The target is prolyl 4-hydroxylase 4 from Scleractinia, the stony corals; the chain used here may be one domain of it. Enzymes of this family add hydroxyl groups to proline residues.

Target sequence: MLAGNLSGLPWKLSEPVSLTKYTLNQKYELHFDSGFAIAGGRMKRDATFLVYLNSVLRGGETIFPCCLNNSDAEFPCVPNGKPLLKDICHQEEFLKVSPQARTCLVFFNHEEQGGELHLRSLHGSCPVVNQEKWIVQIWLHREPWGSGISDFW

The site is largely a greasy sheet surface, with F49, V51, F108, W134, V136 and I138 among its strand residues. A loop running from P10 to V17 borders it, and charged residues such as D46, R102, E112 and R142 dot it. The binder is a 90-residue minibinder.

Starting design: MEEEDENGVVVVRLNDDDEEALVVHPGRIRKYRVFIDLVGDDILLIAIVDEDGNILALLALLFEEDEDGNIEDATVEEITEEEFERLRRR

Backbone model:
Amino acid sequence: MLAGNLSGLPWKLSEPVSLTKYTLNQKYELHFDSGFAIAGGRMKRDATFLVYLNSVLRGGETIFPCCLNNSDAEFPCVPNGKPLLKDICHQEEFLKVSPQARTCLVFFNHEEQGGELHLRSLHGSCPVVNQEKWIVQIWLHREPWGSGISDFW
Amino acid sequence: MEEEDENGVVVVRLNDDDEEALVVHPGRIRKYRVFIDLVGDDILLIAIVDEDGNILALLALLFEEDEDGNIEDATVEEITEEEFERLRRR
């Protein structure tokens, strides 16, 4: 029992852990893990912890097309202009993380102030080529205080 | 062995028997400890703790491998701190 929840913090706000398998040629197009405010609800996944369970030799990279040395990429990464993985997964200028067993990828989906969507958290999973890819994802939520708004799925 | 990007993505790799890793996000002050430990070849323990010592996640993944060492099936459960410590000690 995690009696330490008297702090009233993140594990109570966590959604069920995600276990995902990608098989040959499967991919996941570019997306944000967190959402925007809407009437009656907003999903705010403040941070994503992605654990790779196995190593994948070819393909299967987690790609962040807005995370590169080119500062001009920020504008093209707004949701209405998302490129397709087939057009970017082979390109070397984008941050790509290859799956390695027992490693954890951590990224923040919202700015430090807890409000604005962090556009550099745009990511996808490039197609797996000759292996299965297994991951666990943990989304930590943080409820804004003082506003009375609570965003959960 | 961390790959850091000034854009706020950090890769934490645990290549030895260290039971903790410091996750530092460039441009942010929040820090996390991530523990990943393989027990008995078929249970992966995962813990995430914030800088104040609050436990954010405690997980046990049970997985099965086929004849070639590929993961054939896996399940994940949230576990108690008592269960985590018991499994970790074995």

Structures and binding effects alike are computed, not measured: plausible, but only predictions.

### Step 1: positions 38, 48 and 71

The swaps are L to N at position 38, I to D at position 48 (both on strands) and I to A at position 71 (in a loop). Predicted affinity falls sharply, and the incumbent stays. In it, L38 lies on the target's R102, I48 on F49 and I138, and I71 on L53 and W134. The variant has no trustworthy modelled pose, so its new contacts are unknown. A likely reason is that aspartate's charge suits the greasy F49 and I138 badly.

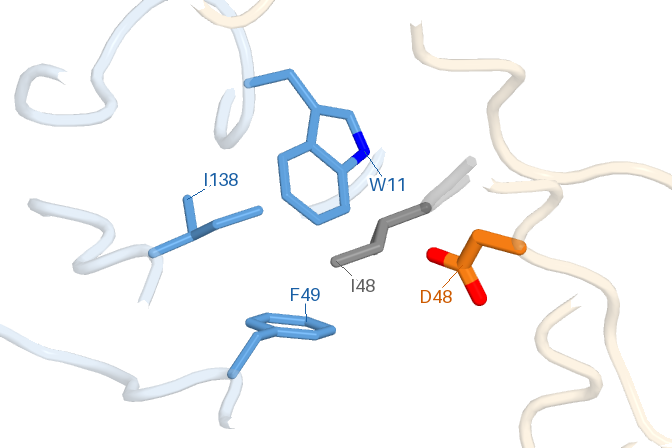
I to D at position 48, with the old side chain in gray, the new one in orange and target residues W11, F49 and I138 in blue. Here and below, any dashes link polar atoms that lie close in one sampled model; the text follows the consensus of the predictions, so the two can differ.

### Step 2: positions 25, 48 and 81

Here H becomes A at position 25 (a loop), I becomes L at position 48 and E becomes A at position 81 (a helix). The variant is plainly inferior by the computed score, so the incumbent stays. H25 rests against the target's F108, while E81 has no steady partner. Again the new pose can't be trusted. Alanine has no ring to offer F108, which may contribute; I48L keeps the greasiness but changes the shape.

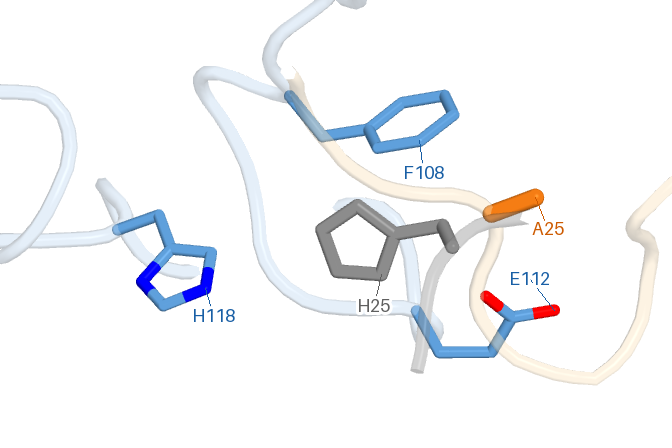
H to A at position 25, laid onto the earlier design's pose, near target residues F108, E112 and H118.

### Step 3: positions 9, 13 and 61

Two loop swaps, V to I at position 9 and R to T at position 13, join L to I at position 61 on a strand. Predicted affinity rises by a large margin, and all three become part of the incumbent. V9 touches the target's F64 and L95; I9 adds L105 and F107. R13 gives up a hydrogen bond to Q100, and T13 only grazes R102 and T103. I61 keeps L61's partners, L53 and V136. The extra bulk of I9 among greasy residues may help, though the swaps aren't tested apart.

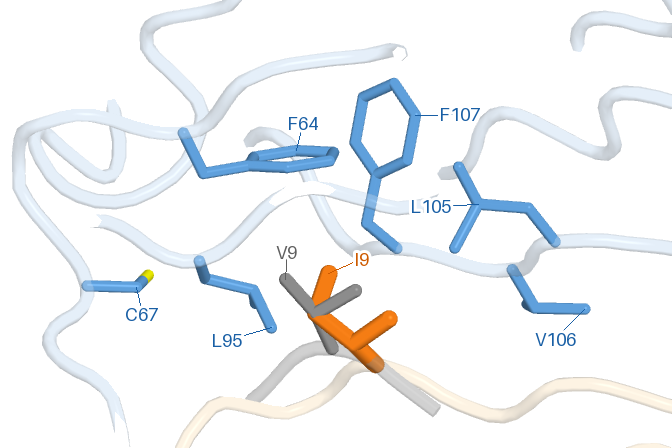
V to I at position 9, with target residues F64, C67, L95, L105, V106 and F107.

### Step 4: positions 3, 29 and 74

The swaps are E to Q at position 3 (a helix), I to R at position 29 (a loop) and A to H at position 74 (a strand). By the score the result is far inferior, and the incumbent stays. Position 3 has no steady contact either way, and R29 gains a hydrogen bond from its backbone to the target's E112. H74 still meets L19 and W134, as A74 does, but neighboring I71 loses L53. Histidine is bulkier and more polar than alanine, so crowding is one possible reason.

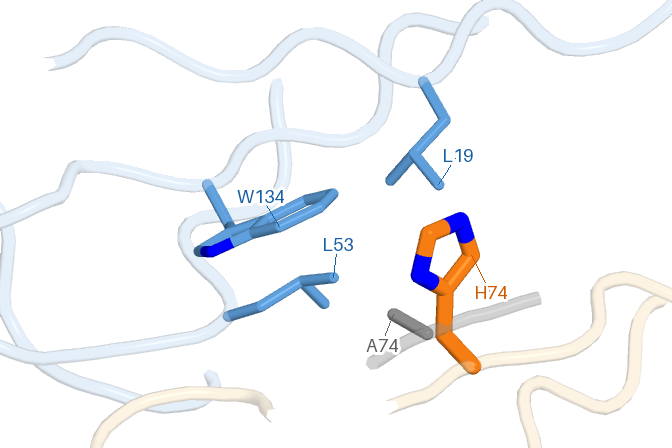
A to H at position 74, with target residues L19, L53 and W134.

### Step 5: positions 3, 36 and 78

E to D at position 3 comes with two strand swaps, I to M at position 36 and E to Y at position 78. Predicted affinity rises plainly, and the trio joins the incumbent. M36 settles on the target's T103 and C104, which I36 barely reaches. E78 only brushes V17; Y78 covers W11, S14 and V17 and hydrogen-bonds to S14 and to the backbone of E15. The binder also shifts: K31 gains a salt bridge with D46, while R28 loses one with E112. Tyrosine's mix of ring and hydroxyl plausibly suits this loop.

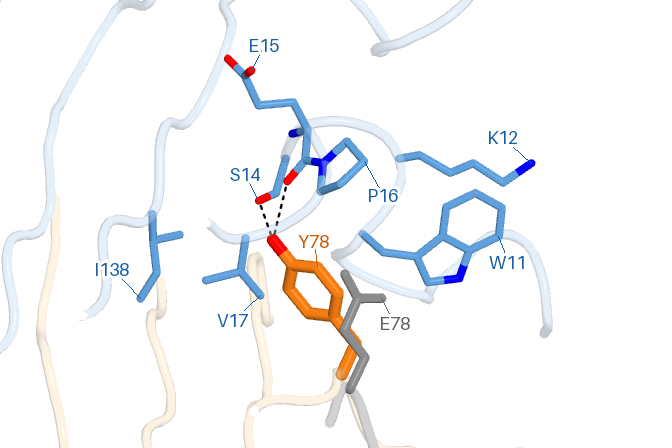
E to Y at position 78, with target residues W11, K12, S14, E15, P16, V17 and I138.

### Step 6: positions 28, 31, 46 and 71

Three loop swaps, R to F at position 28, K to M at position 31 and I to M at position 71, accompany I to H at position 46 on a strand. The variant is far inferior by the score; the incumbent stays. M31 loses K31's salt bridge with the target's D46 and its packing on F108. H46 still touches V51, and M71 still covers L53, N54 and W134. F28, like R28 before it, has no steady contact. These contacts don't show which swap does the damage.

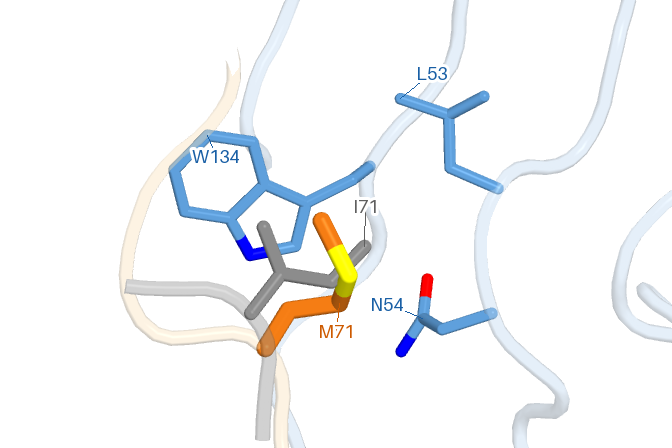
I to M at position 71, with target residues L53, N54 and W134.

### Step 7: positions 7, 36 and 73

N becomes Q at position 7 (a helix), M becomes N at position 36 and D becomes I at position 73 (both strands). Predicted affinity drops steeply, leaving the incumbent in place. N7 only grazes the target's C67, H118 and R120, and D73 only grazes W134, whereas M36 sits firmly on T103 and C104. The variant's pose is unreliable. Asparagine is shorter and more polar than methionine, so a weaker hold at position 36 is a reasonable guess.

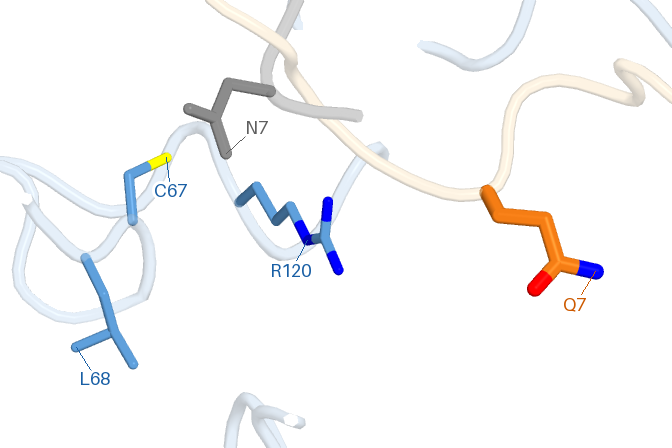
N to Q at position 7, laid onto the earlier design's pose, near target residues C67, L68 and R120.

### Step 8: positions 7, 11 and 78

This time N goes to H at position 7, V to T at position 11 and Y to Q at position 78, the last two on strands. The score puts the variant far behind, and the incumbent stays. H7 finds no steady partner, and T11 merely grazes the target's V97. Q78 skims W11, S14, E15 and V17 without Y78's hydrogen bonds. Glutamine lacks an aromatic ring, a likely handicap here, but the binder also shifts and K31 loses D46.

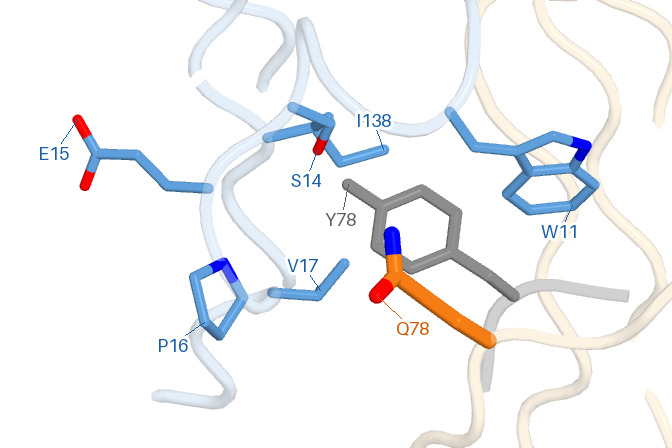
Y to Q at position 78, with target residues W11, S14, E15, P16, V17 and I138.

### Step 9: positions 61, 71 and 78

The swaps are I to V at position 61, I to R at position 71 and Y to F at position 78. Predicted affinity falls heavily; the incumbent stays. V61 trades the target's L53 and V136 for L19. R71 leaves L53, N54 and W134 and barely reaches K21. F78 keeps a ring against S14 and V17 but loses the hydrogen bonds. The whole pose differs, so blame is hard to divide, though a charged arginine seems a poor match for greasy L53 and W134.

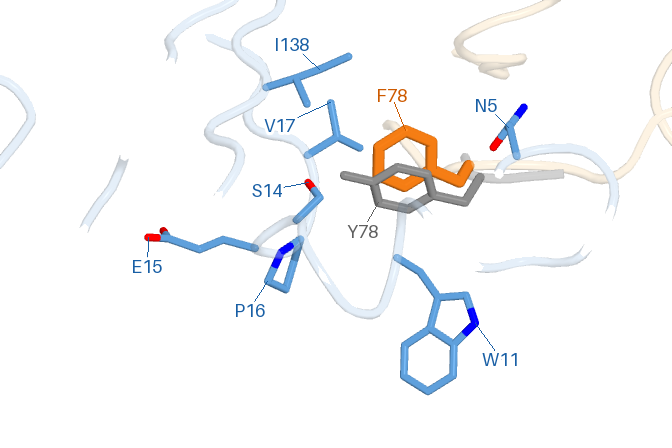
Y to F at position 78, with target residues N5, W11, S14, E15, P16, V17 and I138.

### Step 10: positions 14, 61 and 80

L to E at position 14 and T to V at position 80, both in loops, join I to M at position 61. The variant is far inferior by the score, and the incumbent stays. L14 lies on the target's R102; E14 has no steady contact, despite its opposite charge. M61 holds L53 but swaps V136 for L19, and V80 just grazes A3. K31 also loses D46 and F108 as the binder shifts. Glutamate's poor replacement of a greasy leucine may be part of the cause.

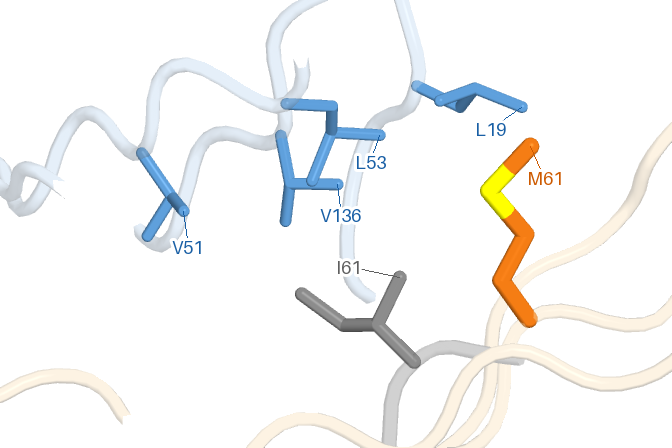
I to M at position 61, with target residues L19, V51, L53 and V136.

### Step 11: positions 11, 31, 57 and 76

V to T at position 11, A to S at position 57 and V to A at position 76 are strand swaps; K to D at position 31 is in a loop. Predicted affinity rises plainly, and all four enter the incumbent. T11 only grazes the target. D31 gives up the salt bridge with D46 but keeps F108, and no longer puts a like charge near R142. A76 drops L19 yet holds V17 and V136. S57 now touches W11, and the backbones of L58 and I71 gain hydrogen bonds to W11 and W134. The firmer hold on W11 may help; no swap is isolated.

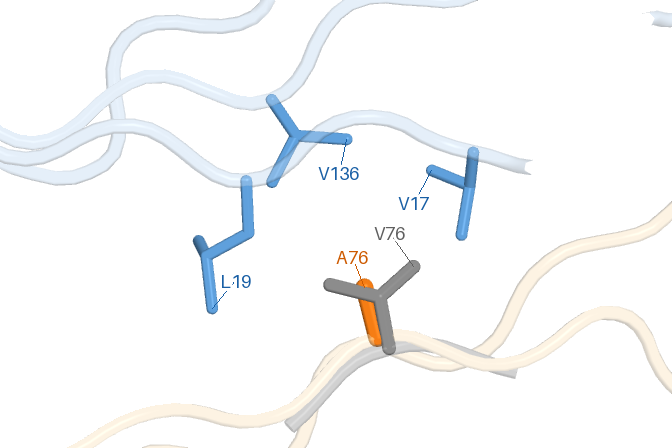
V to A at position 76, with target residues V17, L19 and V136.

### Step 12: positions 31, 38 and 56

D to Y at position 31 accompanies L to I at position 38 and L to V at position 56, both on strands. Predicted affinity is about level, so the incumbent stays. Y31 grazes the target's F108, I38 grazes R102, and the smaller V56 loosens its hold on L140. Meanwhile N7 gains C67 and a hydrogen bond to R120, and H25 gains F108. Gains and losses may roughly cancel.

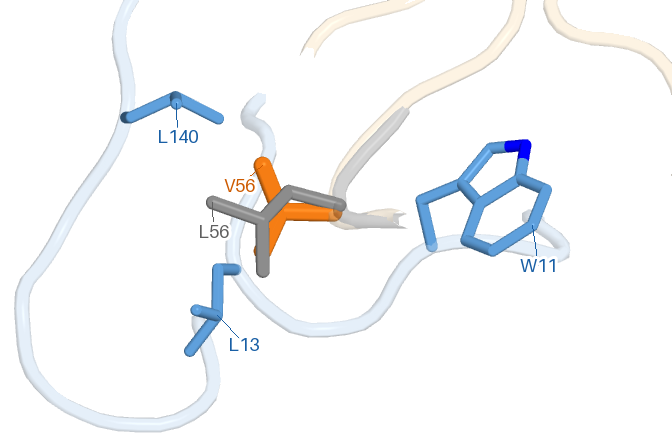
L to V at position 56, with target residues W11, L13 and L140.

### Step 13: positions 6, 9 and 71

The swaps are E to L at position 6 (a helix), I to T at position 9 and I to L at position 71. The score barely separates variant from incumbent, which stays. L6 trades a backbone hydrogen bond to the target's R120 for packing on S71. T9 loses F64 and C67. L71 keeps L53, N54 and W134 but not its backbone hydrogen bond to W134. Leucine matches isoleucine in size and greasiness, which probably preserves that packing.

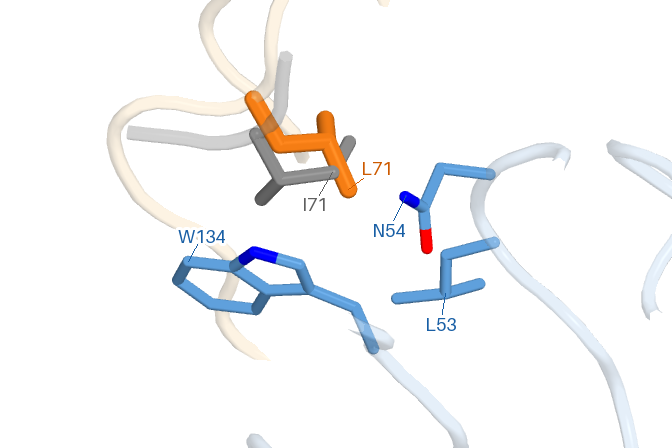
I to L at position 71, with target residues L53, N54 and W134.

### Step 14: positions 7, 20, 77 and 81

N goes to I at position 7, E to D at position 20 (a loop), E to F at position 77 (a strand) and E to Y at position 81. Predicted affinity hardly moves; the incumbent stays. I7 packs against the target's H118, R120 and S121, where N7 only brushes its neighbors. F77 loses L2, and L59 loses V17. D20 touches nothing steadily, and Y81 still just grazes W11. The new packing may offset what is lost.

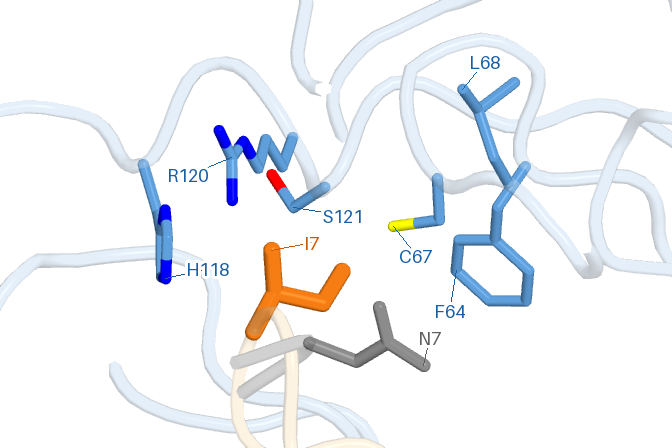
N to I at position 7, with target residues F64, C67, L68, H118, R120 and S121.

### Step 15: positions 38, 46, 57 and 77

Four strand swaps come together: L to E at position 38, I to M at position 46, S to Q at position 57 and E to D at position 77. The variant is neither clearly superior nor inferior by the score, and the incumbent stays. E38 forms a salt bridge with the target's R102, as opposite charges can. M46 adds F49 and I138 to V51, and Q57 hydrogen-bonds to the backbone of W11. Against that, I55 and L58 lose W11, and D77 loses L2.

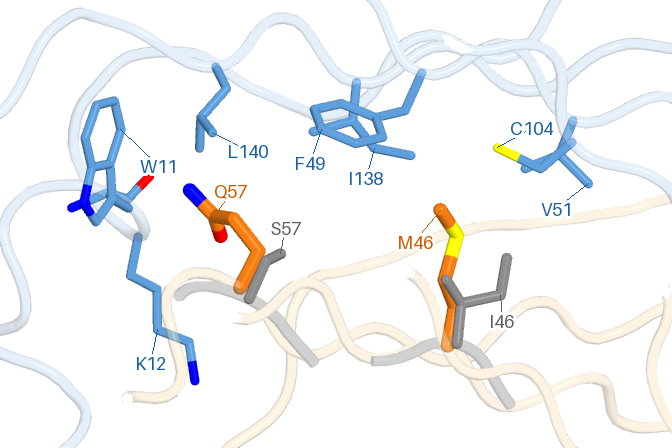
S to Q at position 57 and I to M at position 46, with target residues W11, K12, F49, V51, C104, I138 and L140.

### Step 16: positions 22, 46 and 58

L to S at position 22 (a loop) joins I to E at position 46 and L to T at position 58, both on strands. Predicted affinity again stays about the same, and the incumbent is kept. E46 only grazes the target's V51, C104 and I138. T58 loses L58's packing on W11 and its backbone hydrogen bond there, and I79 loses one too. S22, like L22, has no steady contact. So many lost contacts would suggest a drop; the contacts don't explain its absence.

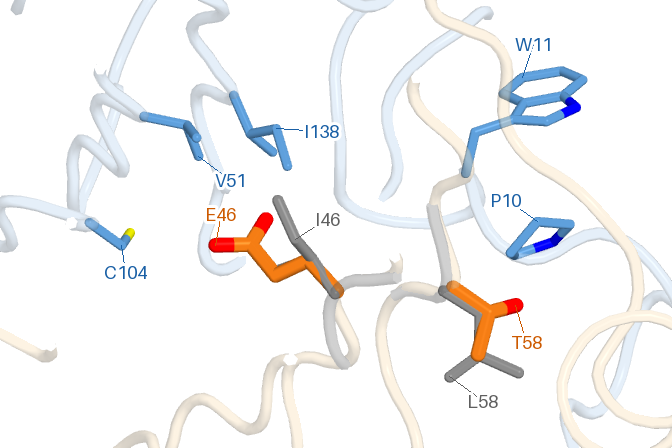
I to E at position 46 and L to T at position 58, with target residues P10, W11, V51, C104 and I138.

### The best design

The overall best is the incumbent set at step 11, far superior to the starting design by the score.

Final sequence: MEDEDENGIVTVTLNDDDEEALVVHPGRIRDYRVFMDLVGDDILLIAIVDEDGNILSLLAILFEEDEDGNIEDATAEYITEEEFERLRRR

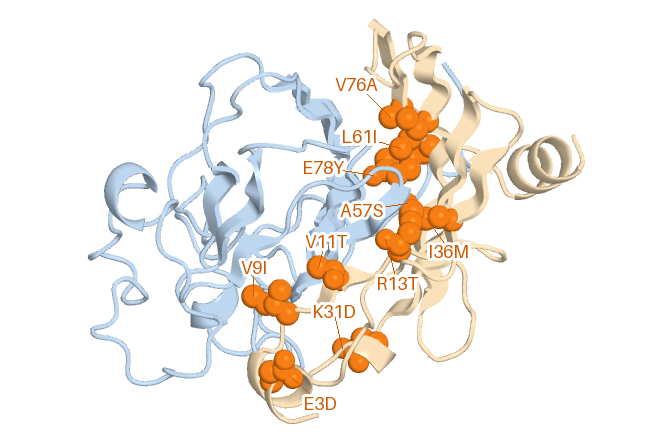
The whole final complex, with the target in pale blue, the binder in pale orange and the side chains that differ from the start as orange spheres.

### What this target wants from a binder

The predictions favor a greasy core. Isoleucine at positions 48, 61 and 71 covers the target's F49, I138, L53, V136 and W134. Aspartate and leucine at 48, and valine and methionine at 61, appear only in losing sets. At 71, leucine is tolerated, while alanine, arginine and methionine sit in losing sets. Position 36 favors methionine over asparagine, and position 74 favors a small alanine over histidine.

Against the loop from P10 to V17, tyrosine at 78 looks best: ring and hydroxyl both find partners, and neither glutamine nor phenylalanine keeps up in the sets tried. Positions 38 and 46 seem more forgiving. Near R102, leucine, isoleucine and glutamate at 38 all serve in roughly level designs; at 46, methionine and glutamate do too, though histidine falls in a losing set. Position 31 is unsettled, since aspartate arrives with a gain and methionine with a loss, and both give up D46.

What to avoid, then, is charge or lost bulk in the greasy core, and extra bulk at 74. Because the swaps always come in groups, these are leanings to test one at a time.